Side-chain swaps in a minibinder against a Typha phloem protein

The starting design is a 72-residue minibinder that lays two helices against loops of the 16 kDa phloem protein 2-like isoform X1 from Typha. All structures and binding outcomes here are computational estimates, and none has been measured.

Target sequence, possibly a single domain: MRTTCCIQGQILEVTVVGGSNLRNTEWFTRQDPYAILQYGGTQIRTQTCSGGGRKPYFDEKFQITLIEGLLHMNISVWSRKTLMPDIFIGSVRVNLRKVISEGYDDLPCMLKTENSKYAGEVKLIMRYSRQASQQTHVPEHPPHIHGQPCYPPGVQGEGTSRRAKRMLQGQRIEDPICLDDD

Starting binder: DRKKRLYKILRYIEQSLKALINYDKYKKAIENGEPNQEKNKRRYKFYSERKESAEEYFEKYMKELIEFLKEQ

The predicted pose of the binder on its target:
């Protein structure tokens, strides 16, 4: 019988490595891209890669607190502007099932415009490691089983009374250096 | 539709002005011996090639902005 895994409150590490072939929004200058990660009620932004053009390098790490049942994250890439609103480059909805099940995912994510046209890629590296926080079956002395349930014992799907109401937080683990090498 | 036209005007103004600022920035970076001279020279060449066009577009779209503002 399979043990049901709960991801609620577990930490996903997301590295936003950089972009490639980004849609160009400028005629005379090199665009200044940045990325926004959205997951649940949390929004995280990379630094702006000044002069990054079509191939910004971010190399920024974030910690995202997972929510049970929310297995997608949205990433959007924007071109920073001064005199007008920032211009949308493209976005992608990233499926988290692989990194949750396998602990690692290293992928280019294809960005699309509002009209579903190719807008380049953003490269992500994601890591997930279940924490041994579940000691609900066994009082104090027996060894802890390293399952990954989000919830105490009971049938699968019951005991969901603790719906995640906490806002998810991203935290920057390392500050990247924008490598403006065009 | 009127908002789209304003944004087009502003987009050209911002980009042309930024190009002229960057031209001067990289010219000075070369003259001052700042770090990363190979990058500075590439960037200077890039903006030098675009300088005259940026001046023309800046003037054109500043005039278009004035006309836009007079309409209402």
């Amino acid at each position: 019988m399979r043990t049901t895994c709960c991801i609620q409150g577990q930490i996903l590490e997301v590295t936003v490595v950089g972009g490639s072939n980004l849609r160009n929004t400028e005629w005379f200058t090199r665009q200044d891209p940045y990325a926004i990660l959205q997951y649940g009620g949390t929004q995280i932004r990379t630094q702006t890669c000044s002069g990054g053009g079509r191939k910004p390098y971010f190399d920024e790490k974030f910690q995202i607190t997972l929510i049970e049942g929310l297995l997608h994250m949205n990433i959007s890439v924007w071109s920073r502007k001064t005199l007008m609103p920032d211009i949308f480059i493209g976005s992608v909805r990233v499926n988290l099932r692989k990194v949750i099940s396998e602990g690692y995912d290293d992928l280019p994510c294809m960005l699309k415009t509002e009209n579903s046209k190719y807008a380049g890629e953003v490269k992500l590296i994601m890591r997930y490691s279940r924490q041994a926080s579940q000691q609900t079956h066994v009082p104090e002395h027996p060894p802890h089983i390293h399952g990954q349930p989000c919830y105490p014992p009971g049938v699968q799907g019951e005991g969901t009374s603790r719906r995640a109401k906490r806002m998810l937080q991203g935290q920057r683990i390392e500050d990247p250096i924008c490598l403006d090498d065009d | 539709d009127r908002k789209k036209r304003l944004y087009k005007i502003l987009r050209y103004i911002e980009q042309s002005l930024k190009a002229l600022i960057n031209y001067d920035k990289y010219k000075k970076a070369i003259e001052n011996g700042e770090p990363n001279q190979e990058k500075n020279k590439r960037r200077y060449k890039f903006y030098s090639e675009r300088k005259e066009s940026a001046e023309e577009y800046f003037e054109k779209y500043m005039k278009e902005l004035i006309e836009f503002l007079k309409e209402q």

Both helices meet the target's Glu26 to Asp32 loop. Helix 1 also reaches target Lys81 to Pro85, while helix 2 reaches target Asp180. All swaps are in the binder, and each mutant is built on the reference, meaning the best design so far.

The first mutant, Phe46Ile + Tyr47His, changes two helix 2 rings that rest on target Thr29. Its predicted affinity is lower than the reference's. No reliable pose emerges, but the smaller side chains may cover Thr29 less well.

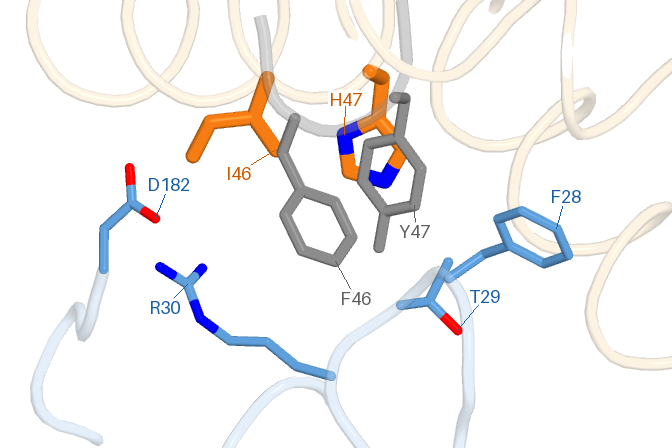
Phe46Ile + Tyr47His near target Thr29 and Arg30, with old side chains gray, new ones orange and target residues blue. Each close-up shows one of several predicted models, with close polar atoms joined by dashes; the discussion ignores those that don't recur across predictions.

In Tyr12Phe + Arg43Lys, the tyrosine touches target Trp27, and the arginine lies against target Arg30 while pairing with Asp180. The prediction is a decline, with placement uncertain. These are conservative swaps, so the hydroxyl or the broad guanidinium group may matter.

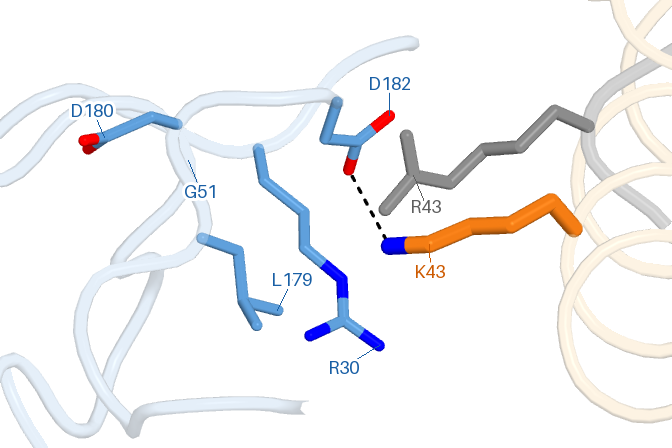
Arg43Lys near target Arg30, Asp180 and Asp182.

Gln15Ser replaces a helix 1 residue that hydrogen bonds to the backbone of target Thr25 and Trp27 and packs against Glu26 and Trp27. It likely disfavors complex formation. The pose is unresolved, but serine is probably too short to fill this space.

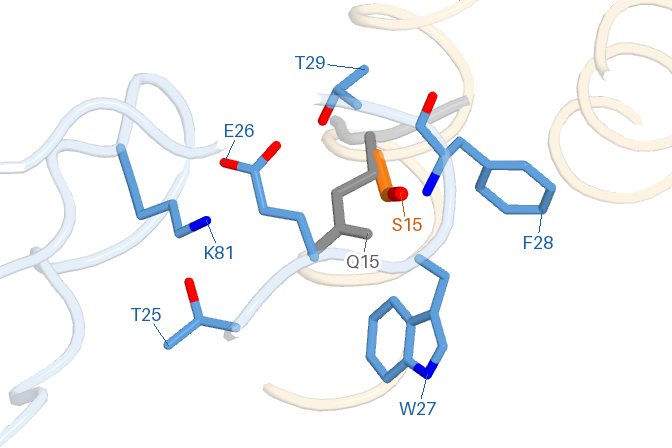
Gln15Ser overlaid on the reference pose, near target Thr25, Glu26 and Trp27.

Lys18Phe + Tyr47Phe alters two neighbors of target Thr29. The lysine also forms salt bridges with target Glu26 and Asp32 and bonds to the Arg30 backbone. The modelled interaction is undermined, with no dependable pose. Phenylalanine can make none of those polar contacts, though the lost tyrosine hydroxyl could also contribute.

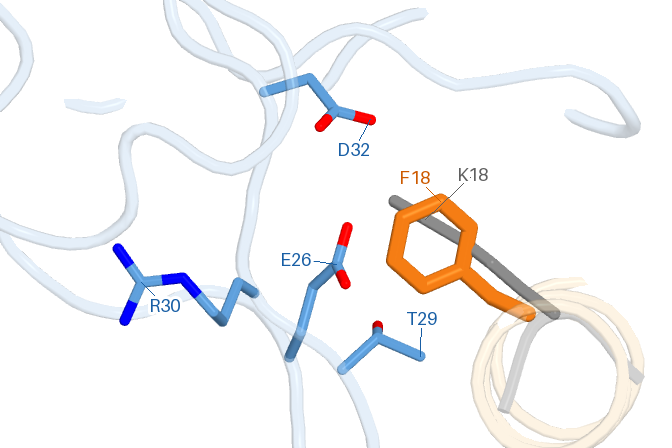
Lys18Phe overlaid on the reference pose, near target Glu26, Arg30 and Asp32.

In Ala19Gln + Asn22Tyr, the alanine sits against target Phe28 and the asparagine has no consistent partner. Predicted binding strength shrinks. The model cannot place this mutant firmly, and two larger side chains may crowd the loop.

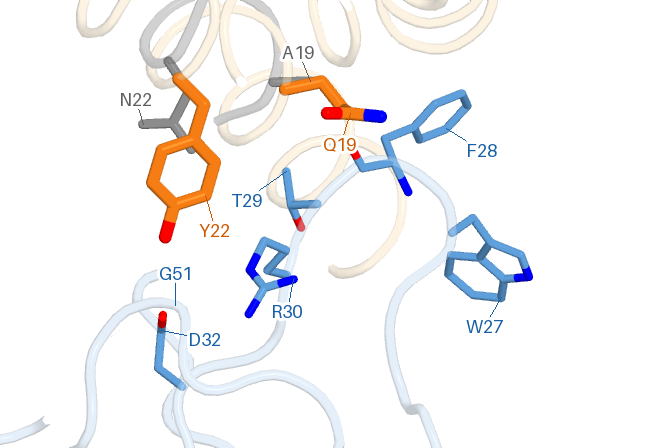
Ala19Gln + Asn22Tyr overlaid on the reference pose, near target Phe28, Thr29 and Arg30.

Ile13Met + Arg42His changes residues that only graze target Leu83 and Asp182, respectively. Computed affinity falls below the reference's, and the pose is uncertain. Such marginal contacts do not explain the drop.

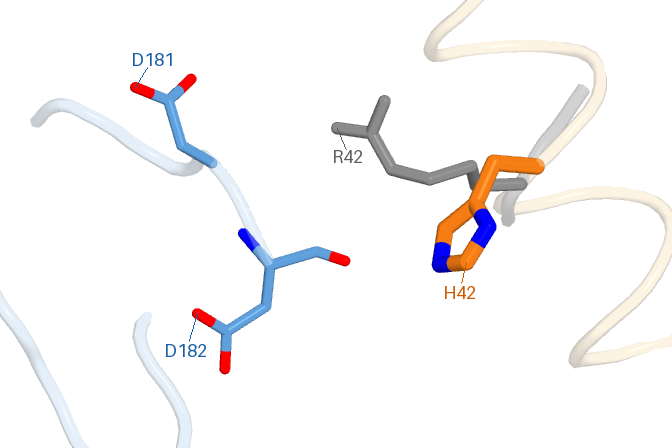
Arg42His overlaid on the reference pose, near target Asp181 and Asp182.

For Tyr7Ala + Phe46Tyr, the old tyrosine covers target Met84 and Pro85, and the phenylalanine meets Thr29. The calculation shows a decline, without a settled pose. Trimming a ring to a methyl plausibly costs packing, although the swaps cannot be separated.

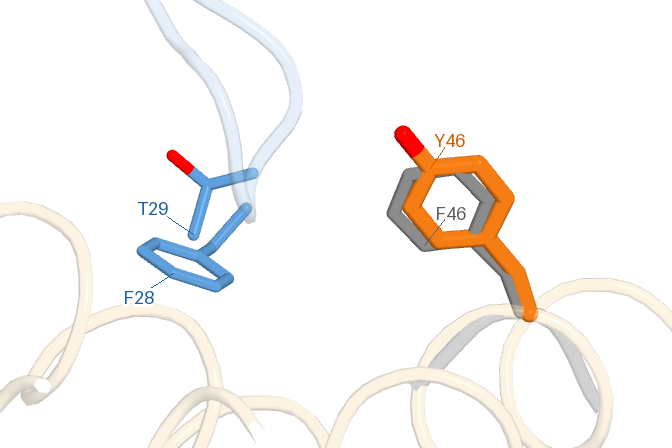
Phe46Tyr overlaid on the reference pose, near target Phe28 and Thr29.

Glu14Met + Ala19Leu replaces the alanine beside target Phe28 and a glutamate that lies along target Lys81 to Leu83, bonding to the Thr82 and Leu83 backbone. The pair likely disfavors binding strongly. No clear pose results. Methionine cannot reproduce the carboxylate's hydrogen bonds, and leucine may be too bulky.

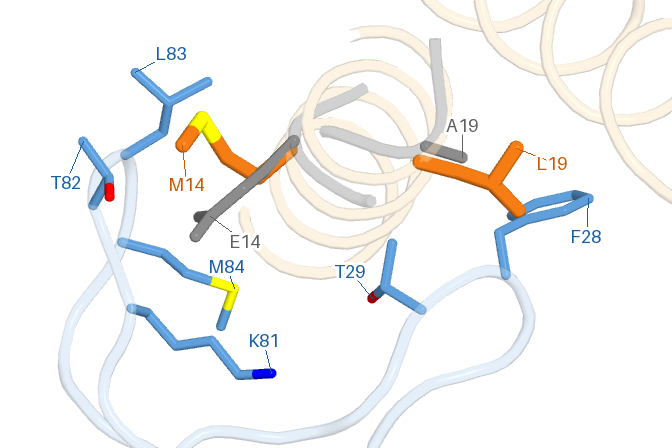
Glu14Met + Ala19Leu overlaid on the reference pose, near target Phe28 and Lys81 to Met84.

In Tyr12His + Lys39Met, the tyrosine contacts target Trp27 and the lysine brushes Asp180. The predicted interaction weakens and placement is doubtful. Poorer ring packing or the loss of a positive charge near an acidic stretch could be responsible.

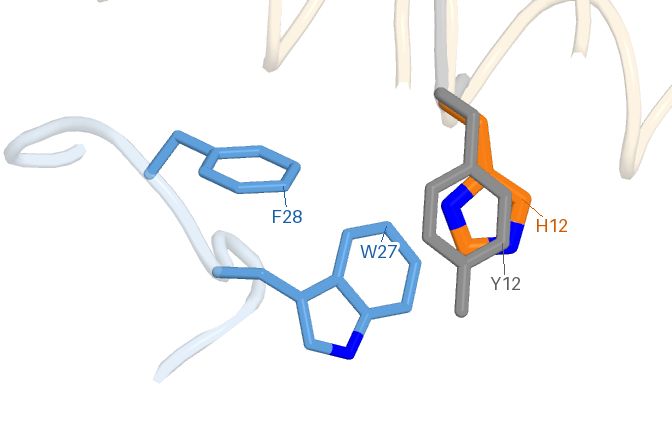
Tyr12His overlaid on the reference pose, near target Trp27 and Phe28.

Arg43Ile + Arg50Asp replaces the partner of target Asp180 and an arginine lying against target Phe28. Expected binding strength drops, with no trustworthy pose. Isoleucine cannot form a salt bridge, and a short aspartate is probably a poor cover for an aromatic ring.

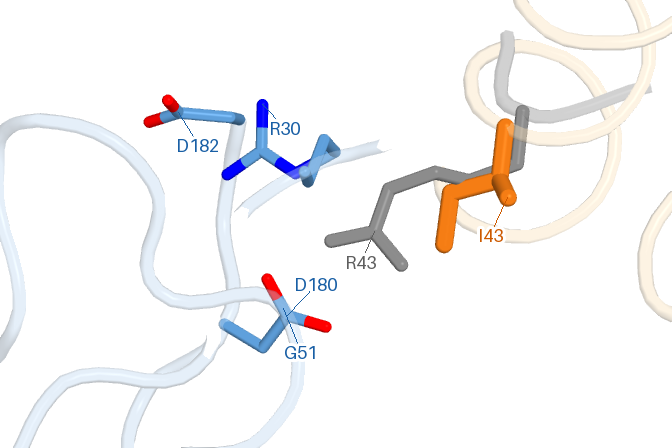
Arg43Ile overlaid on the reference pose, near target Arg30, Asp180 and Asp182.

Arg11Tyr + Gln15Met changes two residues that bond to the target backbone around Thr25. The arginine also packs against target Trp27, Met84 and Ile87, and the glutamine against Glu26 and Trp27. Predicted affinity is higher, so this becomes the reference.

Tyr11 bonds to the backbone of target Thr25 and Trp27 while packing against both and Met84. Met15 contacts target Glu26, Phe28 and Lys81. Binder Arg50 gains a backbone hydrogen bond to target Phe28, while binder Ser16 and Tyr57 lose contact with that residue. A ring and a flexible nonpolar chain may suit this greasy patch, but neither earns the credit alone.

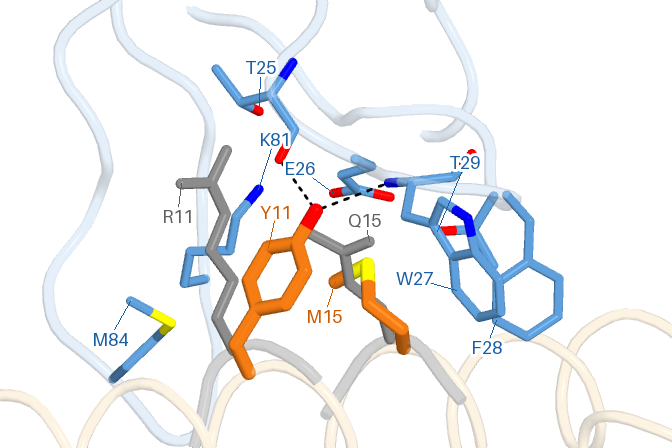
Arg11Tyr + Gln15Met among target Thr25 to Phe28, Lys81 and Met84.

Tyr11Lys + Ala19Ile replaces that new tyrosine and the alanine, which now only skims target Phe28 and Thr29. The prediction is a steep decline, with no reliable placement. Losing the ring may hurt, and so may added bulk, since all three mutants enlarging Ala19 fare worse, each alongside another swap.

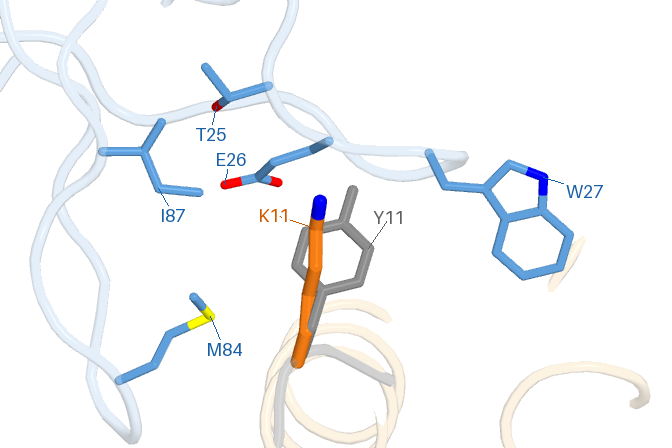
Tyr11Lys overlaid on the reference pose, near target Thr25, Trp27 and Met84.

Ser53Ile changes a helix 2 residue with no lasting target contact in the current reference. It likely favors complex formation and is carried forward. Ile53 packs against target Trp27 and Phe28, suggesting that it fills nonpolar space that serine leaves open. Binder Phe46 and Tyr57 gain contact with target Phe28, and binder Tyr7 with Met84, while binder Arg50 loses its bond to Phe28 and Ala54 its packing there.

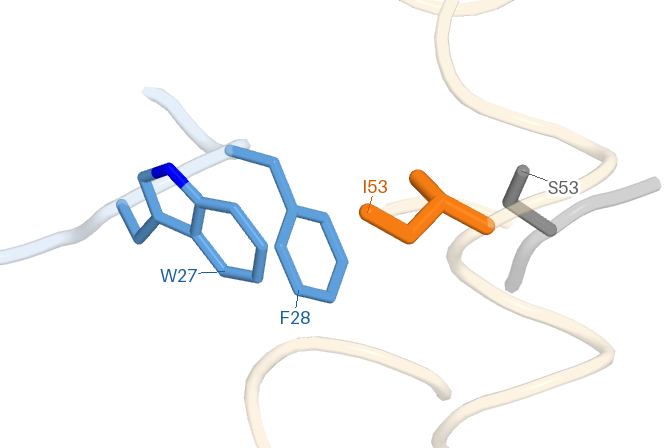
Ser53Ile beside target Trp27 and Phe28.

In Ile13Leu + Tyr57Trp, the isoleucine grazes target Leu83 and the tyrosine lies against Trp27 and Phe28. The modelled interaction strengthens, making this the reference. Both new residues keep the same partners, so tryptophan's broader ring is a plausible but unisolated cause.

Nearby, binder Tyr11 trades its two backbone bonds for a hydrogen bond to target Trp27. Binder Glu14 adds packing and a backbone bond to target Met84, and binder Tyr7 leaves target Pro85.

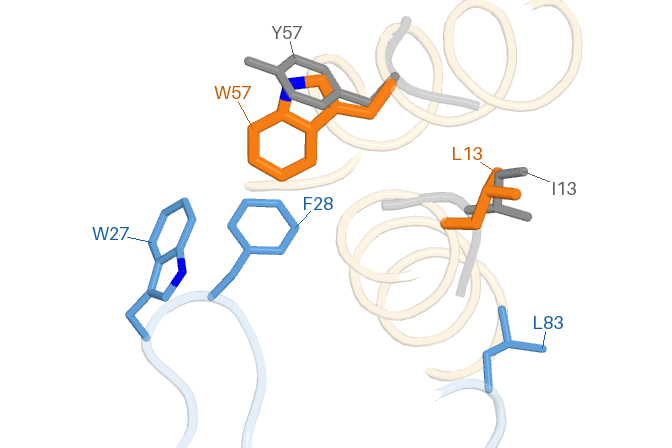
Ile13Leu + Tyr57Trp near target Trp27, Phe28 and Leu83, with the old binder overlaid on the new pose.

Glu14Leu replaces the glutamate that now bonds to the backbone of target Thr82, Leu83 and Met84. Predicted binding strength falls sharply. The binder adopts a different pose, where Leu14 has no stable contact. This single swap suggests that the carboxylate anchors the loop, probably by accepting hydrogen bonds from its amides.

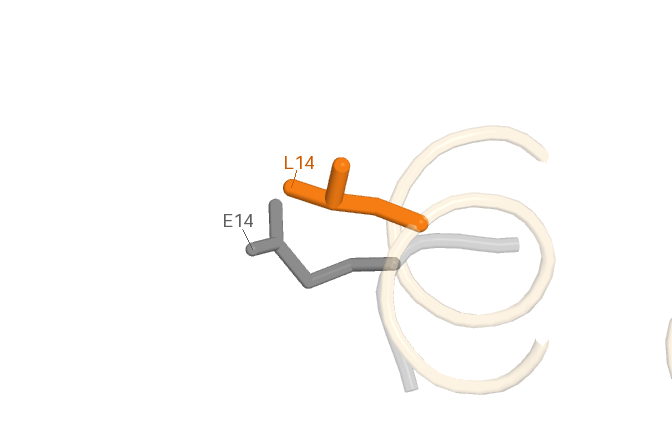
Glu14Leu with the old binder overlaid on the new pose, and no target residue close enough to draw.

In Leu10Asn + Lys39Gly, the leucine lightly touches target Leu83 and Met84, and the lysine now rests on Asp180. Computed affinity is far below the reference's, and the pose is unresolved. Besides removing hydrophobic surface and charge, these swaps may destabilize the helices.

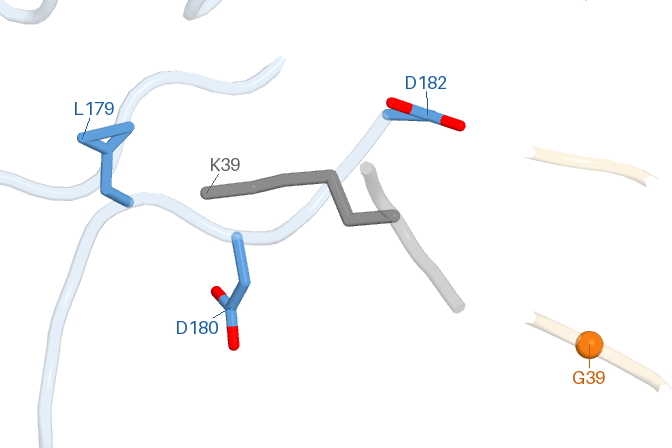
Lys39Gly overlaid on the reference pose, near target Leu179, Asp180 and Asp182.

Arg43Asn + Phe46Ile changes two residues lying against target Arg30. The arginine also bonds to the target's Gly51 backbone and pairs with Asp182, while the ring covers Thr29. The prediction is a large decline. Asn43 only brushes Arg30, Ile46 has no steady partner, and binder Arg42 loses its salt bridge to target Asp182, though binder Leu10 gains packing on target Met84. The shorter side chains probably cannot span the gap.

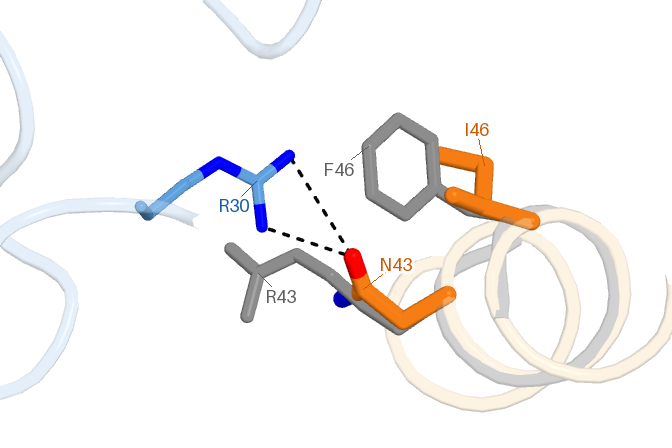
Arg43Asn + Phe46Ile near target Arg30, with the old binder overlaid on the new pose.

The best design overall is Arg11Tyr + Ile13Leu + Gln15Met + Ser53Ile + Tyr57Trp. Its predicted binding is far better than the starting design's, and its interface is confidently modelled.

Final binder: DRKKRLYKILYYLEMSLKALINYDKYKKAIENGEPNQEKNKRRYKFYSERKEIAEEWFEKYMKELIEFLKEQ

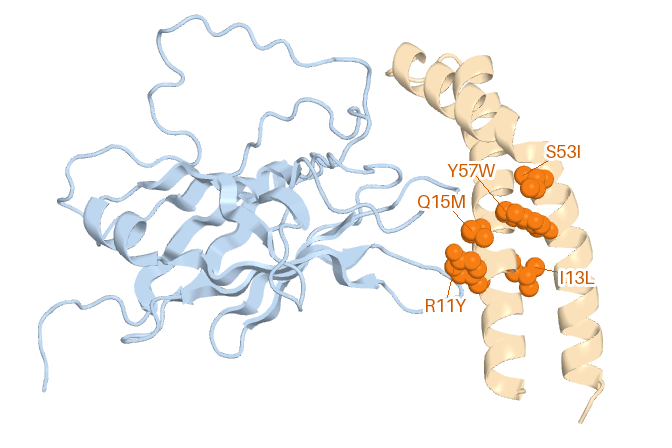
The final complex, with the target pale blue, the binder pale orange and changed side chains as orange spheres.

The predictions favor nonpolar cover for target Trp27 and Phe28, supplied by binder Met15, Ile53 and Trp57, with Tyr11 bridging target Trp27 and Met84. They also favor keeping polar anchors: binder Glu14 for the target's Thr82 to Met84 backbone, Lys18 for target Glu26 and Asp32, and Lys39, Arg42 and Arg43 for target Asp180 and Asp182. Binder Phe46 and Tyr47 provide rings over target Thr29.

The clearest things to avoid, by these predictions, are a hydrophobic residue at binder position 14 and a very short one at 15. Paired swaps also argue, less directly, against enlarging Ala19, replacing the rings at 11 and 46, or stripping positive charge from helix 2.